# Substitutions in a minibinder against SdhE

The target was the FAD assembly factor SdhE from Gammaproteobacteria, and the binder was a 72-residue minibinder. All structures and outcomes here were computed, not measured.

Target sequence: MLPGGDGILSELSRLRWRCRRGMRELDVILLNYLETVYPTADADDRAAFRRCLELPDPEILALLTGRGTSPDEAVERVVATIRTAFHPATS

Starting design: NPLSERQLRKADRLAEKYARRVREKVGGISEKQFRNIRSLFRAYAIRAFEDGVKDYFRDMERFYRLILELLQ

This is the structural model for those sequences.
């Protein structure tokens, strides 16, 4: 929780707004992470997700599809988590 | 504005259809993974209906191809 903040519910509301970027495919994928993983992720992963939201849409897509990489290990972990939600090997 | 019950039922049917297509194409998807994928397609369909997309079939096919790419 941030100092003087409104708590996790307010943070989630603000982040939902930021996940609505105008590219429906990306919006839905990012919102899925925000709703199902972010609330219980550790502080490093939560901060990394917020950093992902600062990236341009083409860069986020490149990370998600494996066409690009990030030197930020926490961002790579967040990307891997998004992909893992769908990947058969993680049953 | 809020989607009708008819639109919500259509979103459910599209979600089931596309999640099954992913499972058939990829194989080895657990029941939990299947539910996650179905939920994602449902959310996508709802967004498309809210945005007034007329050719939602083409739109859903584009998203399906992206999901397959993520799984590679």
């Amino acid at each position: 929780m941030l100092p003087g903040g409104d708590g996790i519910l307010s943070e989630l509301s603000r982040l939902r707004w930021r996940c609505r970027r105008g590219m429906r495919e990306l919006d839905v994928i990012l919102l899925n992470y925000l709703e199902t993983v972010y609330p219980t992720a550790d502080a490093d992963d939560r901060a990394a997700f917020r950093r992902c939201l600062e990236l341009p849409d083409p860069e986020i897509l490149a990370l998600l599809t494996g066409r690009g990489t990030s030197p930020d290990e926490a961002v790579e972990r967040v990307v891997a988590t998004i992909r893992t939600a769908f990947h058969p090997a993680t049953s | 504005n809020p989607l009708s019950e008819r639109q919500l039922r259509k979103a459910d049917r599209l979600a089931e259809k596309y999640a099954r297509r992913v499972r058939e194409k990829v194989g080895g998807i657990s029941e939990k993974q299947f539910r996650n994928i179905r939920s994602l397609f449902r959310a996508y369909a709802i967004r498309a209906f809210e945005d007034g997309v007329k050719d939602y079939f083409r739109d859903m096919e584009r998203f399906y191809r992206l999901i397959l790419e993520l799984l590679q």

The starting design sat on the target through its second and third helices. Binder L40, Y44, F63, L66 and L70 covered a largely nonpolar surface that included target V28, I29, L61, L64 and F86. Salt bridges flanked it, joining binder R47 to target D27, binder D51 to target R20 and R24, binder D59 to target R24, and binder E69 to target R67. This design was the first baseline, meaning the best binder so far, from which each variant was made.

## 1. L40V and L70V

For the binder carrying L40V and L70V, predicted association was strongly disfavored relative to the baseline. Both leucines had touched target F86, and the variant could not be placed reliably. Valine may have been too short to reach this nonpolar surface.

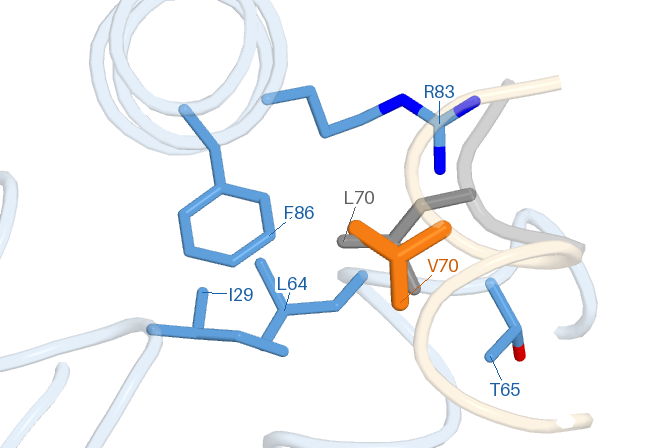
L70V near target I29, L64 and F86, with the old side chain gray, the new one orange and target residues blue. Dashes in these pictures mark polar contacts in a single prediction; only those that persist from model to model count as bonds in the text.

## 2. G28R, L40I and R47H

The modelled interface after G28R, L40I and R47H was less stable. Isoleucine lost leucine's contact with target I29, and histidine lost the salt bridge to target D27; either could have mattered. Binder position 28, in a loop, made no lasting contact before or after.

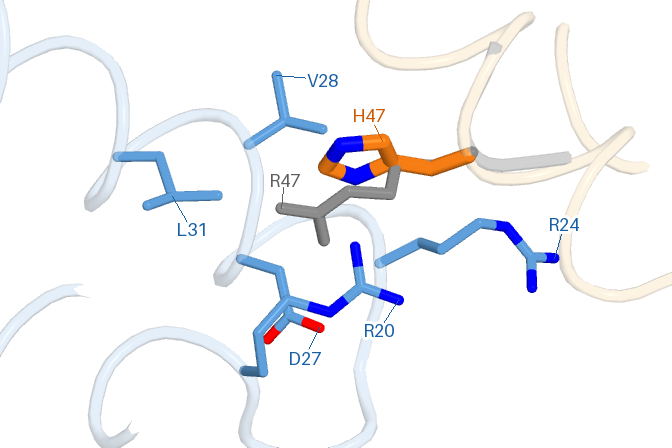
R47H beside target R20, R24, D27 and V28.

## 3. A48N and F57E

With A48N and F57E, predicted affinity increased. Alanine had only grazed target R24, whereas asparagine's amide hydrogen-bonded to it, a plausible source of the gain. Binder Y44 also gained a hydrogen bond to target E25, while binder D51 lost its bridge to target R24. Binder position 57 stayed off the interface. Both substitutions entered the baseline.

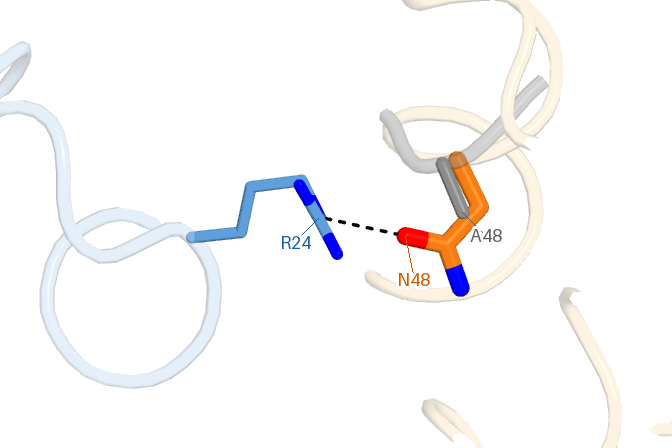
A48N beside target R24.

## 4. A43I and Y44M

With A43I and Y44M, predicted binding went down sharply. Isoleucine added packing against target V28, but methionine, lacking tyrosine's hydroxyl, lost the hydrogen bond to target E25. Binder N48 also lost its bond to target R24. The added packing apparently did not compensate.

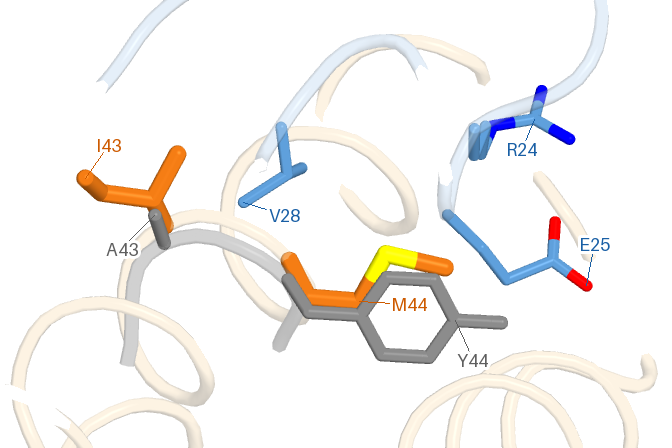
Y44M and A43I near target R24, E25 and V28.

## 5. A43K, F63Y and L66R

For the binder carrying A43K, F63Y and L66R, computed association was strongly disfavored. Binder F63 had rested on target E25 and I29, and binder L66 on target E25 and L61. No dependable complex emerged, perhaps because the new polar and charged groups were costly to bury.

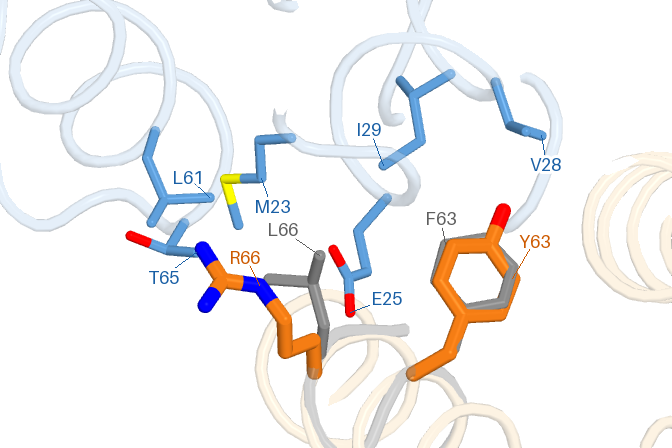
F63Y and L66R laid onto the earlier design's pose, near target E25, I29 and L61.

## 6. L40G, R47E and L66F

The predicted interface after L40G, R47E and L66F was far less stable, and its geometry was uncertain. Glycine removed a side chain that had covered target V28, I29 and F86, while glutamate plausibly turned an attraction to target D27 into repulsion.

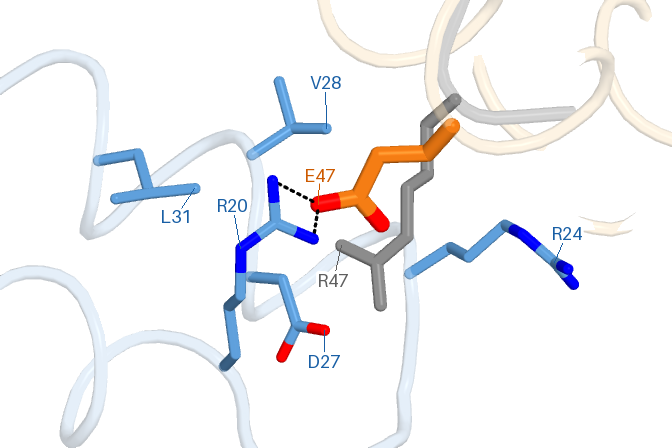
R47E near target R20, R24 and D27.

## 7. L40H and N48E

With L40H and N48E, expected affinity decreased. Histidine hydrogen-bonded to the backbone of target F86 but left target V28, I29 and N32. Glutamate formed a salt bridge with target R24 as binder D59 lost its own. The new polar contacts seemed a poor trade.

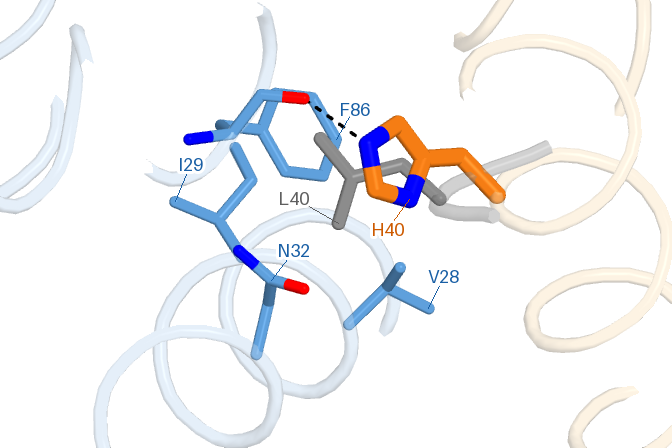
L40H among target V28, I29, N32 and F86.

## 8. L40N, L70F and Q72V

With L40N, L70F and Q72V, modelled binding fell steeply. Phenylalanine extended its packing to target I29 and R83, while valine made no steady contact. Asparagine lost target I29 and put an amide against nonpolar residues, one possible cause of the fall.

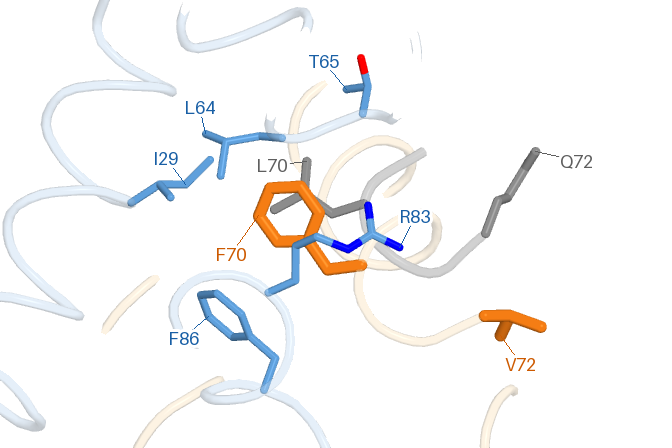
L70F and Q72V with target I29, L64, R83 and F86.

## 9. N48V, E69A and Q72N

For the binder carrying N48V, E69A and Q72N, predicted association was on par with the baseline. The hydrogen bond to target R24 and the salt bridge to target R67 disappeared. However, binder N72 made a backbone hydrogen bond with target R83, and binder D51 again bridged to target R24. Gains and losses may have cancelled, and the baseline was kept.

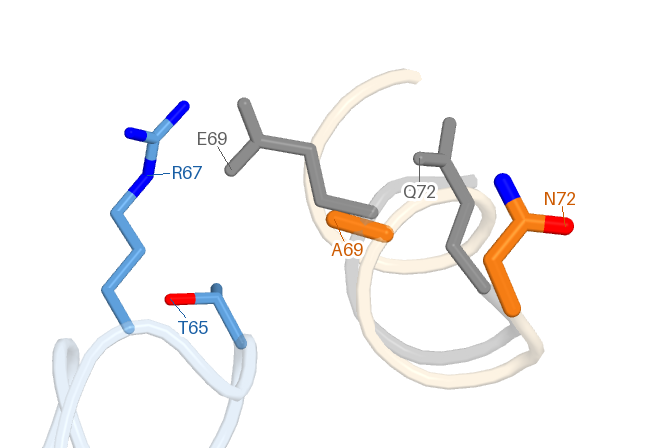
E69A and Q72N with target T65 and R67.

## 10. L40E and Y44L

The computed interface after L40E and Y44L was much less stable. Glutamate hydrogen-bonded to target N32 but lost target I29, and its charge probably sat poorly against target V28 and F86. Leucine kept tyrosine's contacts with target R24 and V28 but lost target E25.

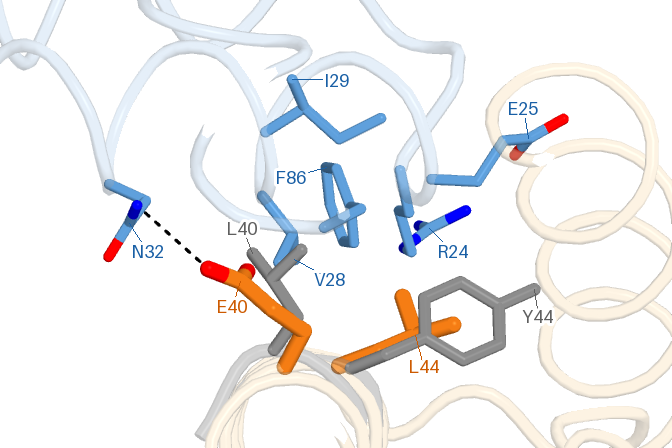
L40E and Y44L near target E25, V28, N32 and F86.

## 11. Q33F, N36H and R47P

With Q33F, N36H and R47P, predicted affinity decreased greatly. Binder Q33 and N36 had hydrogen-bonded to the target backbone at F86 and A85, and neither replacement did. Proline lost the bridge to target D27 and may have strained the binder's second helix. Binder D59 also lost its bridge to target R24.

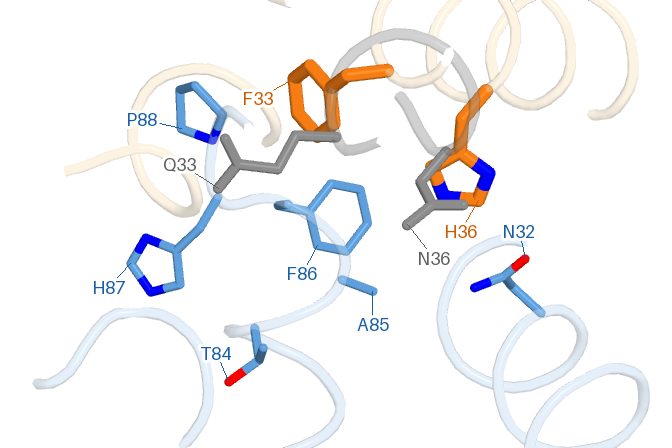
Q33F and N36H near target A85, F86 and P88.

## 12. R47Y and N48Y

With R47Y and N48Y, computed binding dropped sharply. Binder Y47 hydrogen-bonded to target R20 and D27, but binder Y48 merely leaned on target R24, which lost its bond from asparagine and its bridge to binder D59. The second ring may have disturbed the arginine's polar partners.

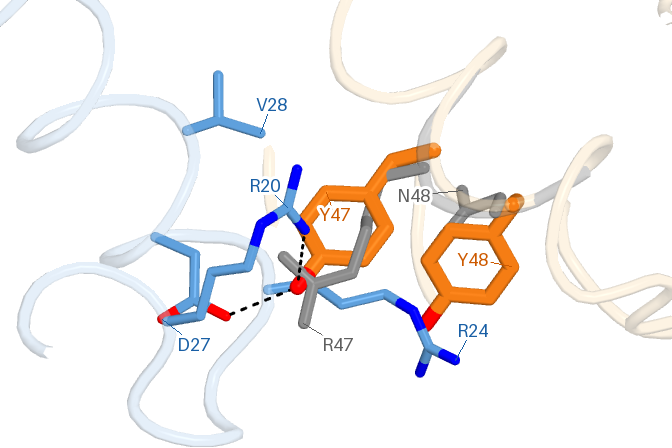
R47Y and N48Y near target R20, R24 and D27.

## 13. R47K and L70Y

For the binder carrying R47K and L70Y, modelled association was strongly disfavored. No reliable placement was found, so new contacts could not explain it. Lysine preserved the charge, while tyrosine may have fitted poorly where leucine had met target L64 and F86.

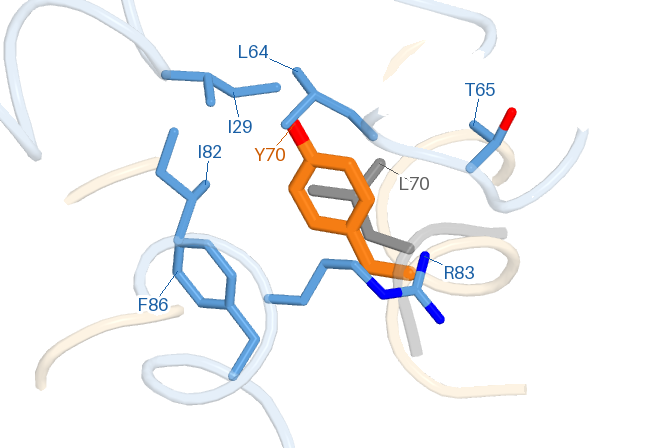
L70Y near target L64, R83 and F86.

## 14. L40G and D59A

The predicted interface after L40G and D59A was far less stable. Glycine only brushed target V28 and F86, and alanine could not bridge to target R24. Binder L70 and L71 also left target F86, suggesting that both nonpolar and charged anchors had loosened.

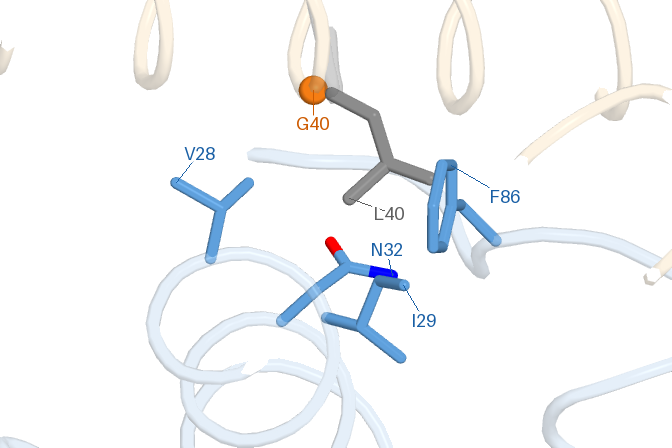
L40G with target V28, I29, N32 and F86.

## 15. R47Y and D59Q

With R47Y and D59Q, expected affinity decreased. Tyrosine lay across target R20, R24, D27 and V28, hydrogen-bonding to the first. Neutral glutamine gave up the salt bridge to target R24, a loss shared with variant 12 that may have masked any benefit from tyrosine.

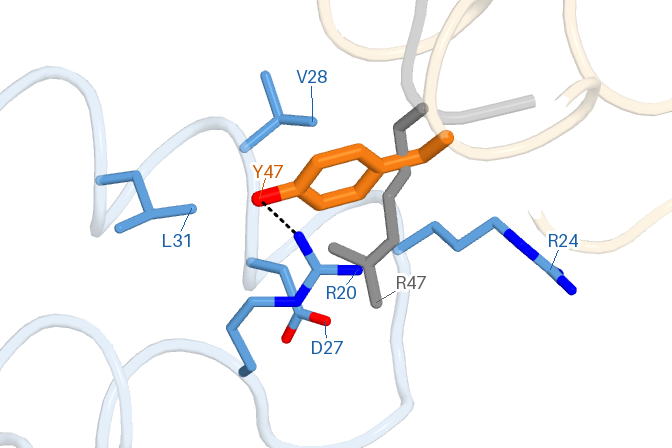
R47Y among target R20, R24, D27 and V28.

## 16. L40F and F63M

With L40F and F63M, predicted binding went up. Phenylalanine kept target I29, N32 and F86 and exchanged target V28 for A85, suggesting that a large nonpolar ring suited this site. Methionine touched only target E25, but binder L66 picked up target I29. Both substitutions were carried forward, their separate effects unknown.

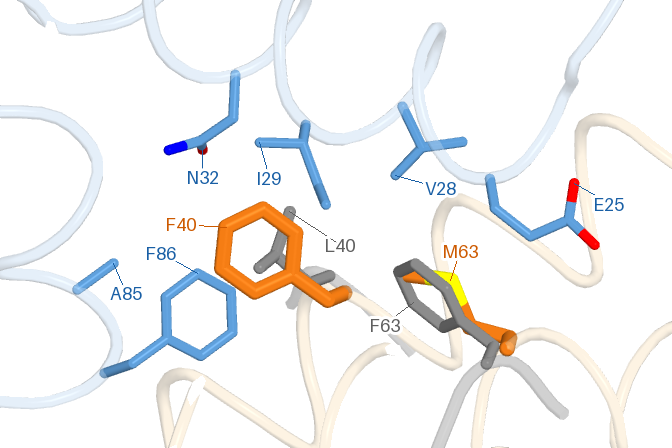
L40F and F63M near target E25, I29, A85 and F86.

## 17. F40H, A43S and E69D

For the binder carrying F40H, A43S and E69D, computed association was disfavored. Histidine again bonded to the backbone of target F86, abandoning target I29, N32 and A85. Serine touched target V28 and aspartate kept the bridge to target R67, so the lost packing seemed the likeliest cause.

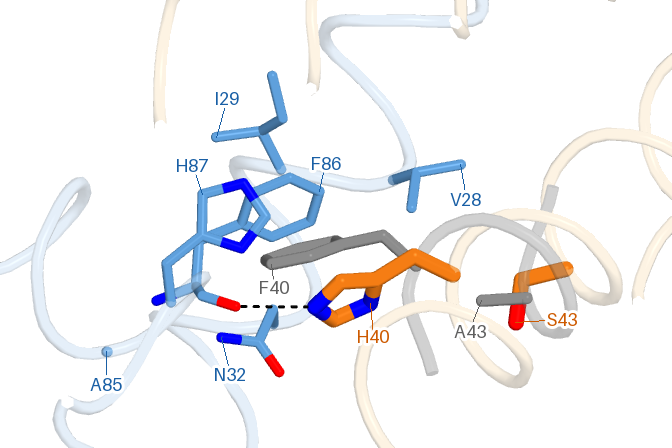
F40H and A43S near target V28, I29, A85 and F86.

## 18. Y44L, R47Y and E69D

The modelled interface after Y44L, R47Y and E69D was more stable. Arginine had touched target R20 and R24; tyrosine also reached target D27, V28 and L31, hydrogen-bonded to the aspartate, and removed a positive charge beside target R20. Leucine gave up target E25, while binder D69 kept target R67 and added T65. Unlike in variants 12 and 15, the bridge from binder D59 survived, which may have let tyrosine pay off. All three substitutions, each previously part of a losing variant, entered the baseline.

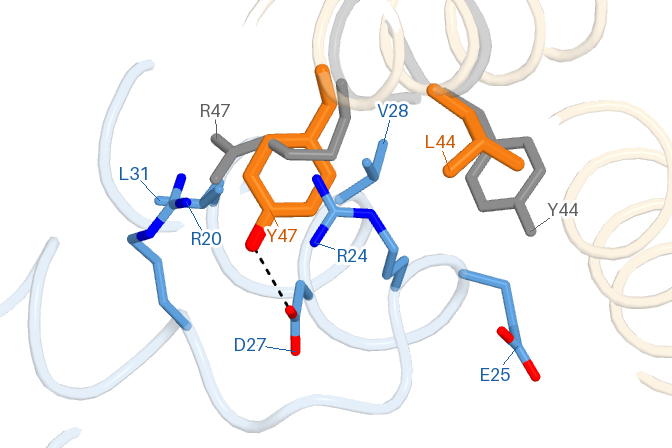
R47Y and Y44L near target R20, R24, D27, V28 and L31.

## 19. Q33F, N48E and M63H

With Q33F, N48E and M63H, predicted affinity decreased greatly, and no trustworthy arrangement emerged. Binder Q33 and N48 had hydrogen-bonded to target F86 and R24, and binder M63 had covered target E25, V28 and I29. Replacing both amides while making that packing more polar may have been too disruptive.

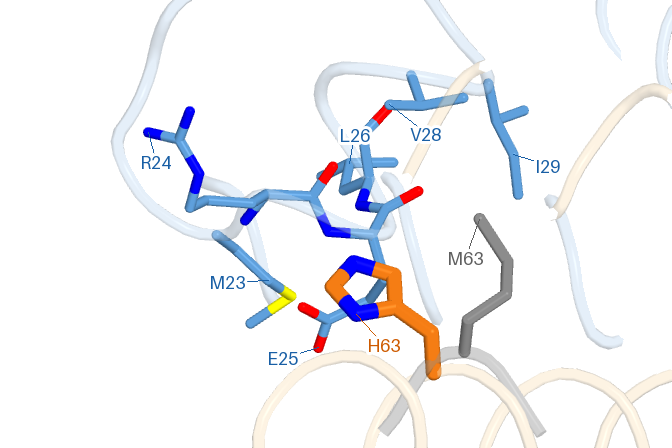
M63H laid onto the earlier design's pose, near target E25, V28 and I29.

## The final design

Variant 18 was the best overall and was predicted to bind far better than the start. It carried L40F, Y44L, R47Y, A48N, F57E, F63M and E69D.

Final sequence: NPLSERQLRKADRLAEKYARRVREKVGGISEKQFRNIRSFFRALAIYNFEDGVKDYERDMERMYRLILDLLQ

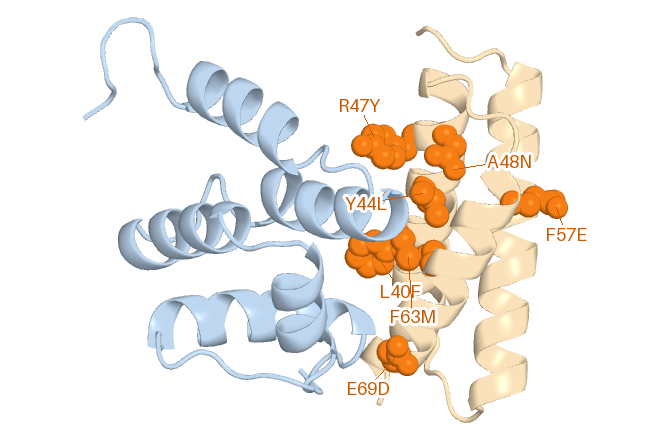
The final complex, with the target pale blue, the binder pale orange and side chains that differ from the start as orange spheres.

## What the target wanted from a binder

Substitutions always came in groups, so preferences at single positions were inferences. The predictions favored nonpolar cover over target V28, I29, L61, L64 and F86: phenylalanine at binder position 40, methionine or phenylalanine at 63, leucine at 66 and 70, and leucine or tyrosine at 44. Around target R20, R24 and D27, they favored binder Y47 and N48 together with D51 and D59. The amides of binder Q33 and N36 held the target backbone, and an acid at binder position 69 paired with target R67.

The predictions disfavored variants with small, beta-branched, polar or charged residues at binder position 40, polar rings at 63, or valine or aromatics at 70. They also argued against breaking the salt bridge from binder D59 to target R24, since every variant seen to lose it fell behind.